# Tuning an antibody against a YozE SAM-like domain

The target is a YozE SAM-like domain-containing protein from Eubacteriales.

Target sequence: MSFYRWILKKHINTMAPVGDLARDMKEDSEFPRDGGKKKIRQYLEACHACSGCMDAFDEAWAEYARERS

Starting antibody Fv, with heavy (HC) and light (LC) chains each numbered sequentially: VH: QVQLQQSGPELVRPGASVKMSCKASGYTITSYQMHWVKQRPGQALEWIGMIDPSDGQPTLNQKFRGKATLNVDKSSNTAYMQLSSLTSEDSAVYYCARYRSSFDYWGQGTTLTVSS VL: DIQMTQSPASLSASVGETVTITCRASENINSYVTWYQQKQGKSPQLLVYNANTLAEGVPSRFSGSGSGTQFSLKINSLQPEDFGGYFCQHAADLPATFGGGTKLEVK

Every structure and binding effect described here is a computed prediction, not a measurement.

## Step 1: HC Phe103

HC p.Phe103Arg on the target: probably a wash. In CDR-H3, Phe103 rests against the target's Met15, while arginine finds no lasting partner. HC His35 picks up contact with Met15, and HC Tyr99 trades its hydrogen bond to the target's Asp20 for one to the Met15 backbone. These and other shifts may offset the lost ring. The starting design remains the running best.

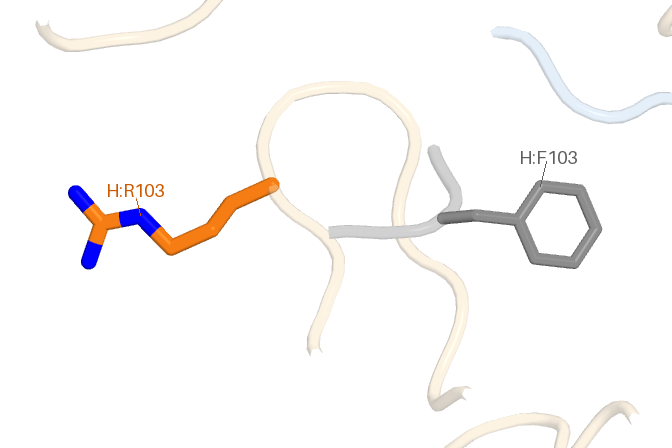
HC p.Phe103Arg, with the old binder laid onto the new pose, the old side chain gray and the new one orange; target residues, blue elsewhere, are too distant to be drawn. Each close-up shows one of several predicted models, with close polar atoms joined by dashes; a bond that most other predictions lack is treated as absent in the text.

## Step 2: LC Tyr32

For the binder carrying LC p.Tyr32Gly, predicted association is strongly disfavored relative to the running best. This CDR-L1 tyrosine lies against the target's His11, Thr14, Ala16 and Val18. Glycine leaves no side chain to cover that patch, which likely explains why the variant cannot be placed reliably. Tyr32 stays.

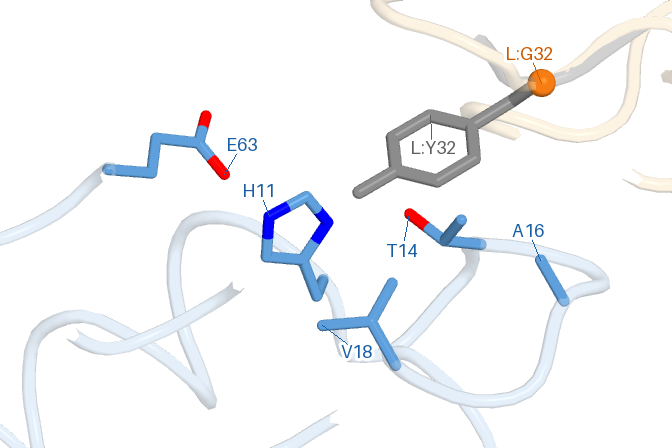
LC p.Tyr32Gly laid onto the earlier pose, with target His11, Thr14, Ala16, Val18 and Glu63.

## Step 3: LC Leu94

Our calculations indicate that LC p.Leu94Glu heavily disfavors complex formation. Leu94, in CDR-L3, nestles against the target's Asn13, and with glutamate no dependable binding geometry emerges. A charged group may be too costly to strip of water where leucine sat comfortably. The swap is dropped.

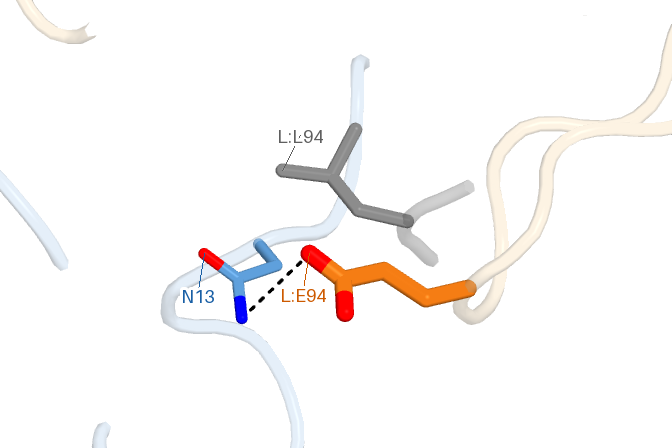
LC p.Leu94Glu beside target Asn13.

## Step 4: LC Asn50

Note on LC p.Asn50Asp: predicted binding goes down. In CDR-L2, Asn50 only grazes the target's Ala16. Aspartate is similar in shape but puts a negative charge near the target's Glu59, so repulsion is a plausible cause. Asn50 is kept.

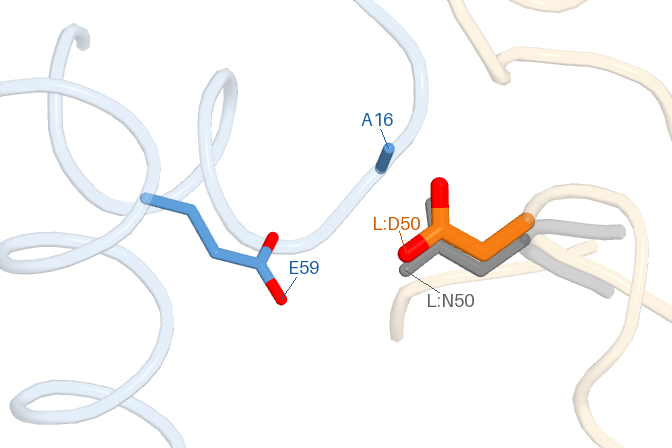
LC p.Asn50Asp with target Ala16 and Glu59.

## Step 5: LC Ala92

The LC p.Ala92Pro variant is predicted to bind far less avidly than the running best. The backbone of Ala92 hydrogen-bonds to the target's Thr14, whereas the proline variant has no trustworthy placement. Proline lacks an amide hydrogen and restricts backbone angles, so it may distort this stretch of CDR-L3. It is not adopted.

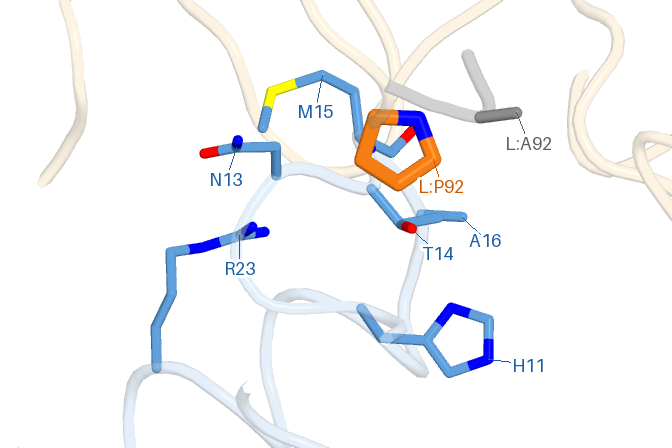
LC p.Ala92Pro laid onto the earlier pose, with target residues including Asn13, Thr14 and Met15.

## Step 6: LC Asn50

In the model, LC p.Asn50Leu appears unfavorable to binding when placed in the running best. Leucine replaces a glancing contact with the target's Ala16 by packing against its Pro17, but the hydrogen bond from LC Asn30 to the target's Glu63 disappears. The contacts do not settle the cause. Neutral, polar asparagine has fared better than an acid or a hydrophobe, and it stays.

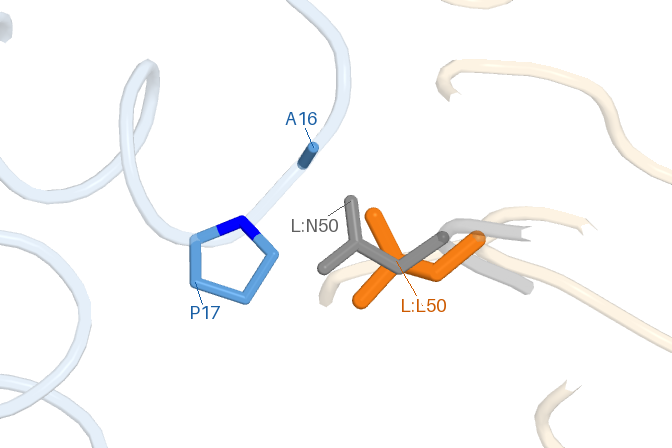
LC p.Asn50Leu with target Ala16 and Pro17.

## Step 7: LC Ala91

LC p.Ala91Gly on the target: a probable improvement. This CDR-L3 position keeps its backbone-to-backbone hydrogen bond with the target's Met15, while giving up the methyl group that touched that residue.

Elsewhere, HC Arg100 now lies against the target's Asp20 and forms a salt bridge with its Asp24. HC Tyr99 lets go of Asp20 and bonds to the Met15 backbone, and the link from LC Asn30 to the target's Glu63 is lost. Removing the methyl may let the antibody settle differently around Met15, bringing CDR-H3 to the acidic helix. This variant becomes the running best.

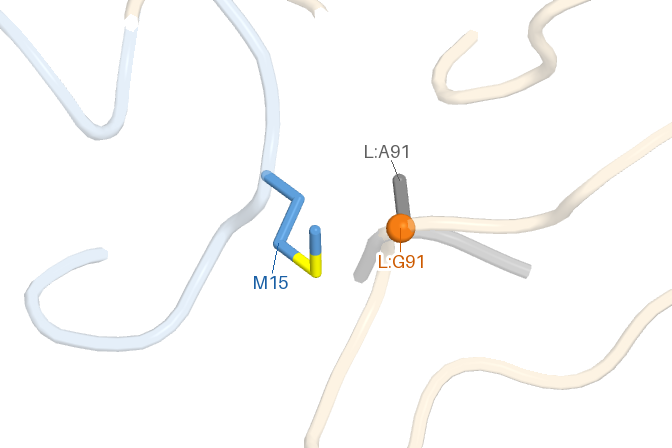
LC p.Ala91Gly beside target Met15.

## Step 8: HC Tyr99, HC Arg100 and LC Gly91

For the binder carrying HC p.Tyr99Phe/HC p.Arg100Glu/LC p.Gly91Ser, computed association is strongly disfavored relative to the running best. No convincing complex forms. Phenylalanine lacks the hydroxyl that can bond to the backbone of the target's Met15 and Ala16. Glutamate puts an acid where arginine met the target's Asp20 and Asp24, and serine restores a side chain beside Met15. Any could contribute, and none is kept.

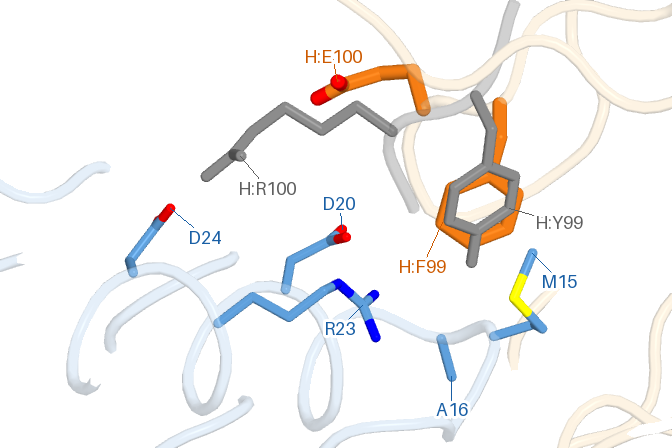
HC p.Tyr99Phe/HC p.Arg100Glu with target Met15, Ala16, Asp20, Arg23 and Asp24.

## Step 9: HC Arg100, HC Phe103 and LC Gly91

Our calculations indicate that HC p.Arg100Asp/HC p.Phe103Arg/LC p.Gly91Ser greatly disfavors complex formation. The binder's placement is again uncertain. The swap at HC 103 was neutral alone, though in the starting design. Suspicion therefore falls on the features shared with step 8: an acid facing the target's aspartates and a serine beside its Met15. Their effects cannot be separated, and the running best stands.

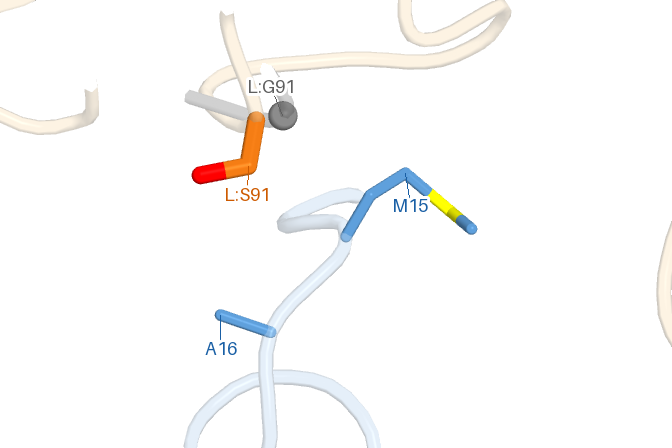
LC p.Gly91Ser with target Met15 and Ala16.

## Step 10: LC Asp93

Note on LC p.Asp93Gly: predicted binding stays put. Asp93 hydrogen-bonded to the target's Asn13 in the starting design, but in the running best it only brushes that residue, as does glycine. The side chain seems dispensable here. With nothing gained, the running best is unchanged.

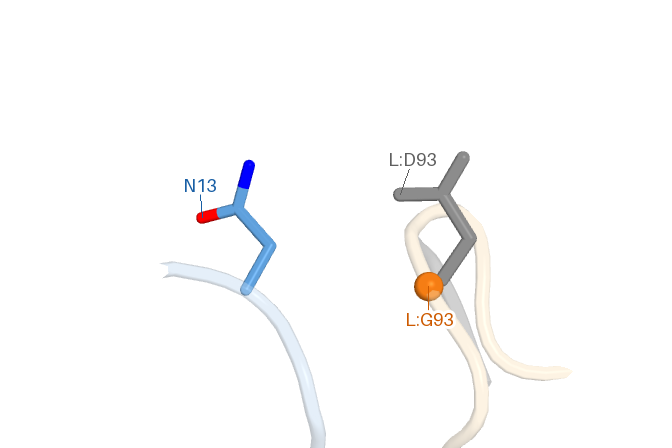
LC p.Asp93Gly beside target Asn13.

## Step 11: LC Gly91

The LC p.Gly91Tyr variant is expected to bind much less avidly than the running best. Glycine meets the target's Met15 backbone to backbone, and with tyrosine no reliable arrangement is found. Since even alanine does worse than glycine, an aromatic ring probably overfills the space. Gly91 stays.

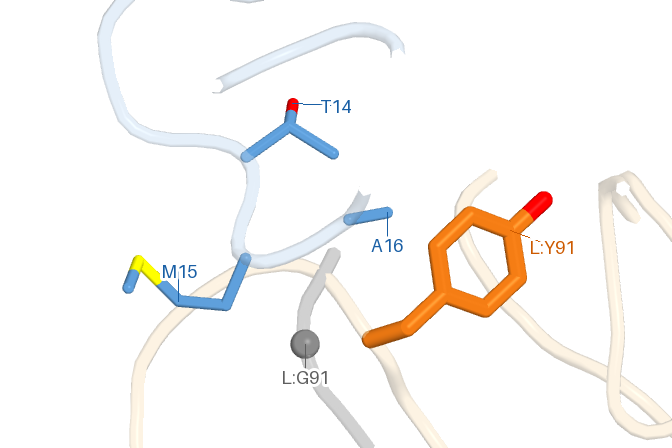
LC p.Gly91Tyr with target Thr14, Met15 and Ala16.

## Step 12: HC Ser102, LC Ala92 and LC Asp93

In the model, HC p.Ser102Ala/LC p.Ala92Lys/LC p.Asp93Gly appears favorable to binding when placed in the running best. The contacts offer little explanation. HC 102, in CDR-H3, has no persistent target contact before or after. LC Ala92 by now only skims the target's Thr14, lysine skims Thr14 and Asn13, and LC 93 stays at the edge of Asn13.

The swap at LC 93 was neutral alone, so the gain presumably needs at least one of the others, perhaps through loop shape or overall charge. All three enter the new running best.

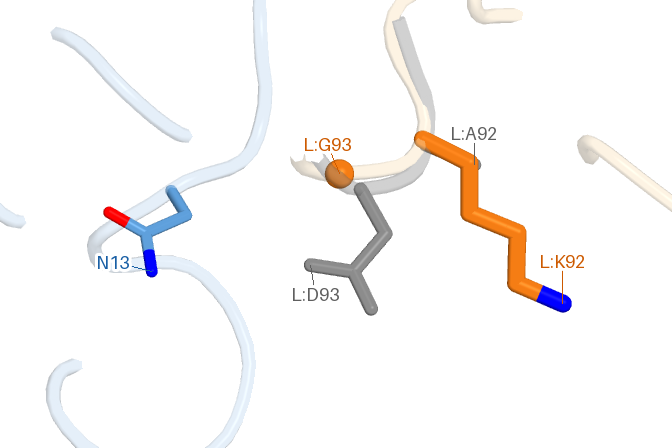
LC p.Ala92Lys/LC p.Asp93Gly near target Asn13.

## Step 13: HC Arg100

HC p.Arg100Asn on the target: a probable impairment. Arginine stretches along the target's Asp20 and pairs with its Asp24. Short, neutral asparagine makes only faint contact with Asp20 and loses the salt bridge, suggesting that reach, charge or both matter. Arg100 is retained.

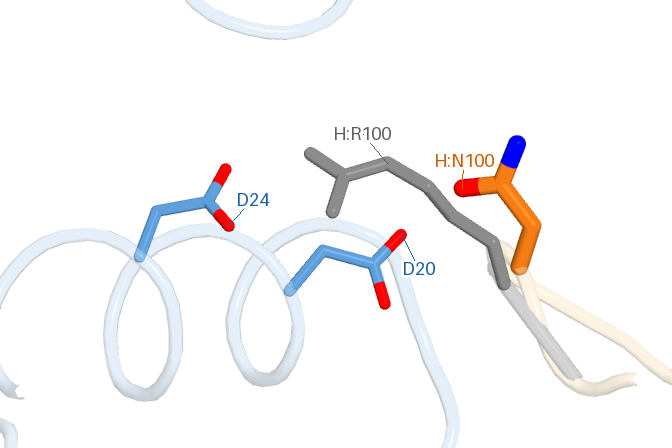
HC p.Arg100Asn with target Asp20 and Asp24.

## Step 14: HC Arg100

For the binder carrying HC p.Arg100Tyr, predicted association is disfavored relative to the running best. Tyrosine has the reach: it lies against the target's Asp20 and hydrogen-bonds to its Asp24. LC Ala96 also gains contact with the target's Met15. That this still falls short points to arginine's positive charge as the valuable feature, and arginine stays.

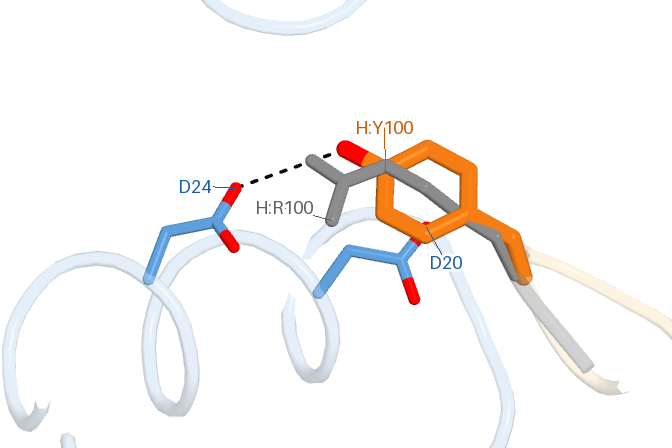
HC p.Arg100Tyr with target Asp20 and Asp24.

## Step 15: HC Tyr99, Arg100 and Ser101

Our calculations indicate that HC p.Tyr99Trp/HC p.Arg100Tyr/HC p.Ser101Arg disfavors complex formation. Trp99 still touches the target's Met15, but hydrogen-bonds to its Asp20 instead of the Ala16 backbone. Tyr100 has no salt bridge and scarcely reaches Asp20. Arg101 keeps the backbone bond to Asp20 but loses serine's side-chain bond and its contact with the target's Pro17.

LC Leu94 and Ala96 gain contact with Met15, apparently too little to compensate. Tyr100 was already a setback alone, so the other swaps cannot be judged individually. None is carried forward.

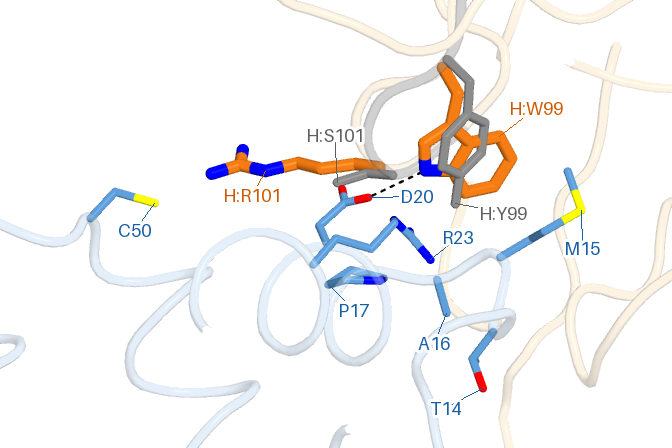
HC p.Tyr99Trp/HC p.Ser101Arg with target residues including Met15, Ala16, Pro17 and Asp20.

## Step 16: HC Tyr99

Note on HC p.Tyr99Glu: predicted binding goes up. Glutamate preserves contact with the target's Met15 and exchanges the hydrogen bond to its Ala16 backbone for a salt bridge with its Arg23. HC Ser101 now leans on Ala16 and bonds to it backbone to backbone.

These gains seem to outweigh two like-charge encounters: Glu99 sits near the target's Asp20, and HC Asp52, in CDR-H2, near its Glu27. The swap is kept.

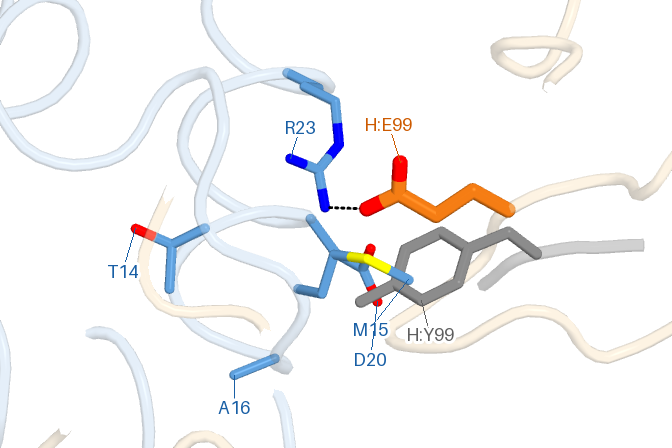
HC p.Tyr99Glu with target Thr14, Met15, Ala16, Asp20 and Arg23.

## The final design

The overall best carries HC p.Tyr99Glu/HC p.Ser102Ala/LC p.Ala91Gly/LC p.Ala92Lys/LC p.Asp93Gly. It is predicted to bind far better than the starting design, with a confidently modelled interface.

Final sequence: VH: QVQLQQSGPELVRPGASVKMSCKASGYTITSYQMHWVKQRPGQALEWIGMIDPSDGQPTLNQKFRGKATLNVDKSSNTAYMQLSSLTSEDSAVYYCARERSAFDYWGQGTTLTVSS VL: DIQMTQSPASLSASVGETVTITCRASENINSYVTWYQQKQGKSPQLLVYNANTLAEGVPSRFSGSGSGTQFSLKINSLQPEDFGGYFCQHGKGLPATFGGGTKLEVK

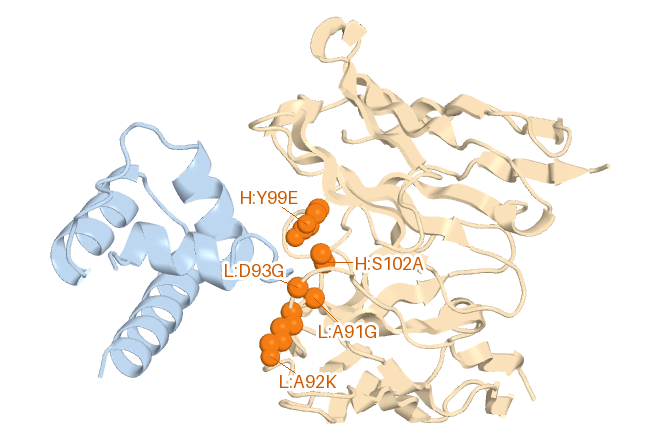
The final complex, with the target pale blue, the binder pale orange and side chains that differ from the start as orange spheres.

## What this target wants from a binder

The predictions favor a close fit around the target's loop from Asn13 to Ala16. Its Met15 is surrounded by HC Glu99, HC Phe103 and LC Gln89, and bonds to the backbone of LC 91, where glycine does best. LC 32 favors a broad ring over the target's His11, Thr14, Ala16 and Val18, and LC 94 prefers leucine to an acid against Asn13. LC Tyr49 and Asn50 cover the target's Pro17.

Along the adjoining helix, the predictions favor matched charges: arginine at HC 100 for the target's Asp20 and Asp24, and glutamate at HC 99 for its Arg23. The small, polar HC Ser101 adds hydrogen bonds to Ala16 and Asp20.

They argue against bulk at LC 91, proline at LC 92, stripping the ring from LC 32, an acid at LC 94, aspartate or leucine at LC 50, and losing the positive charge at HC 100. LC 93 and HC 103 look more forgiving, each having tolerated a very different residue.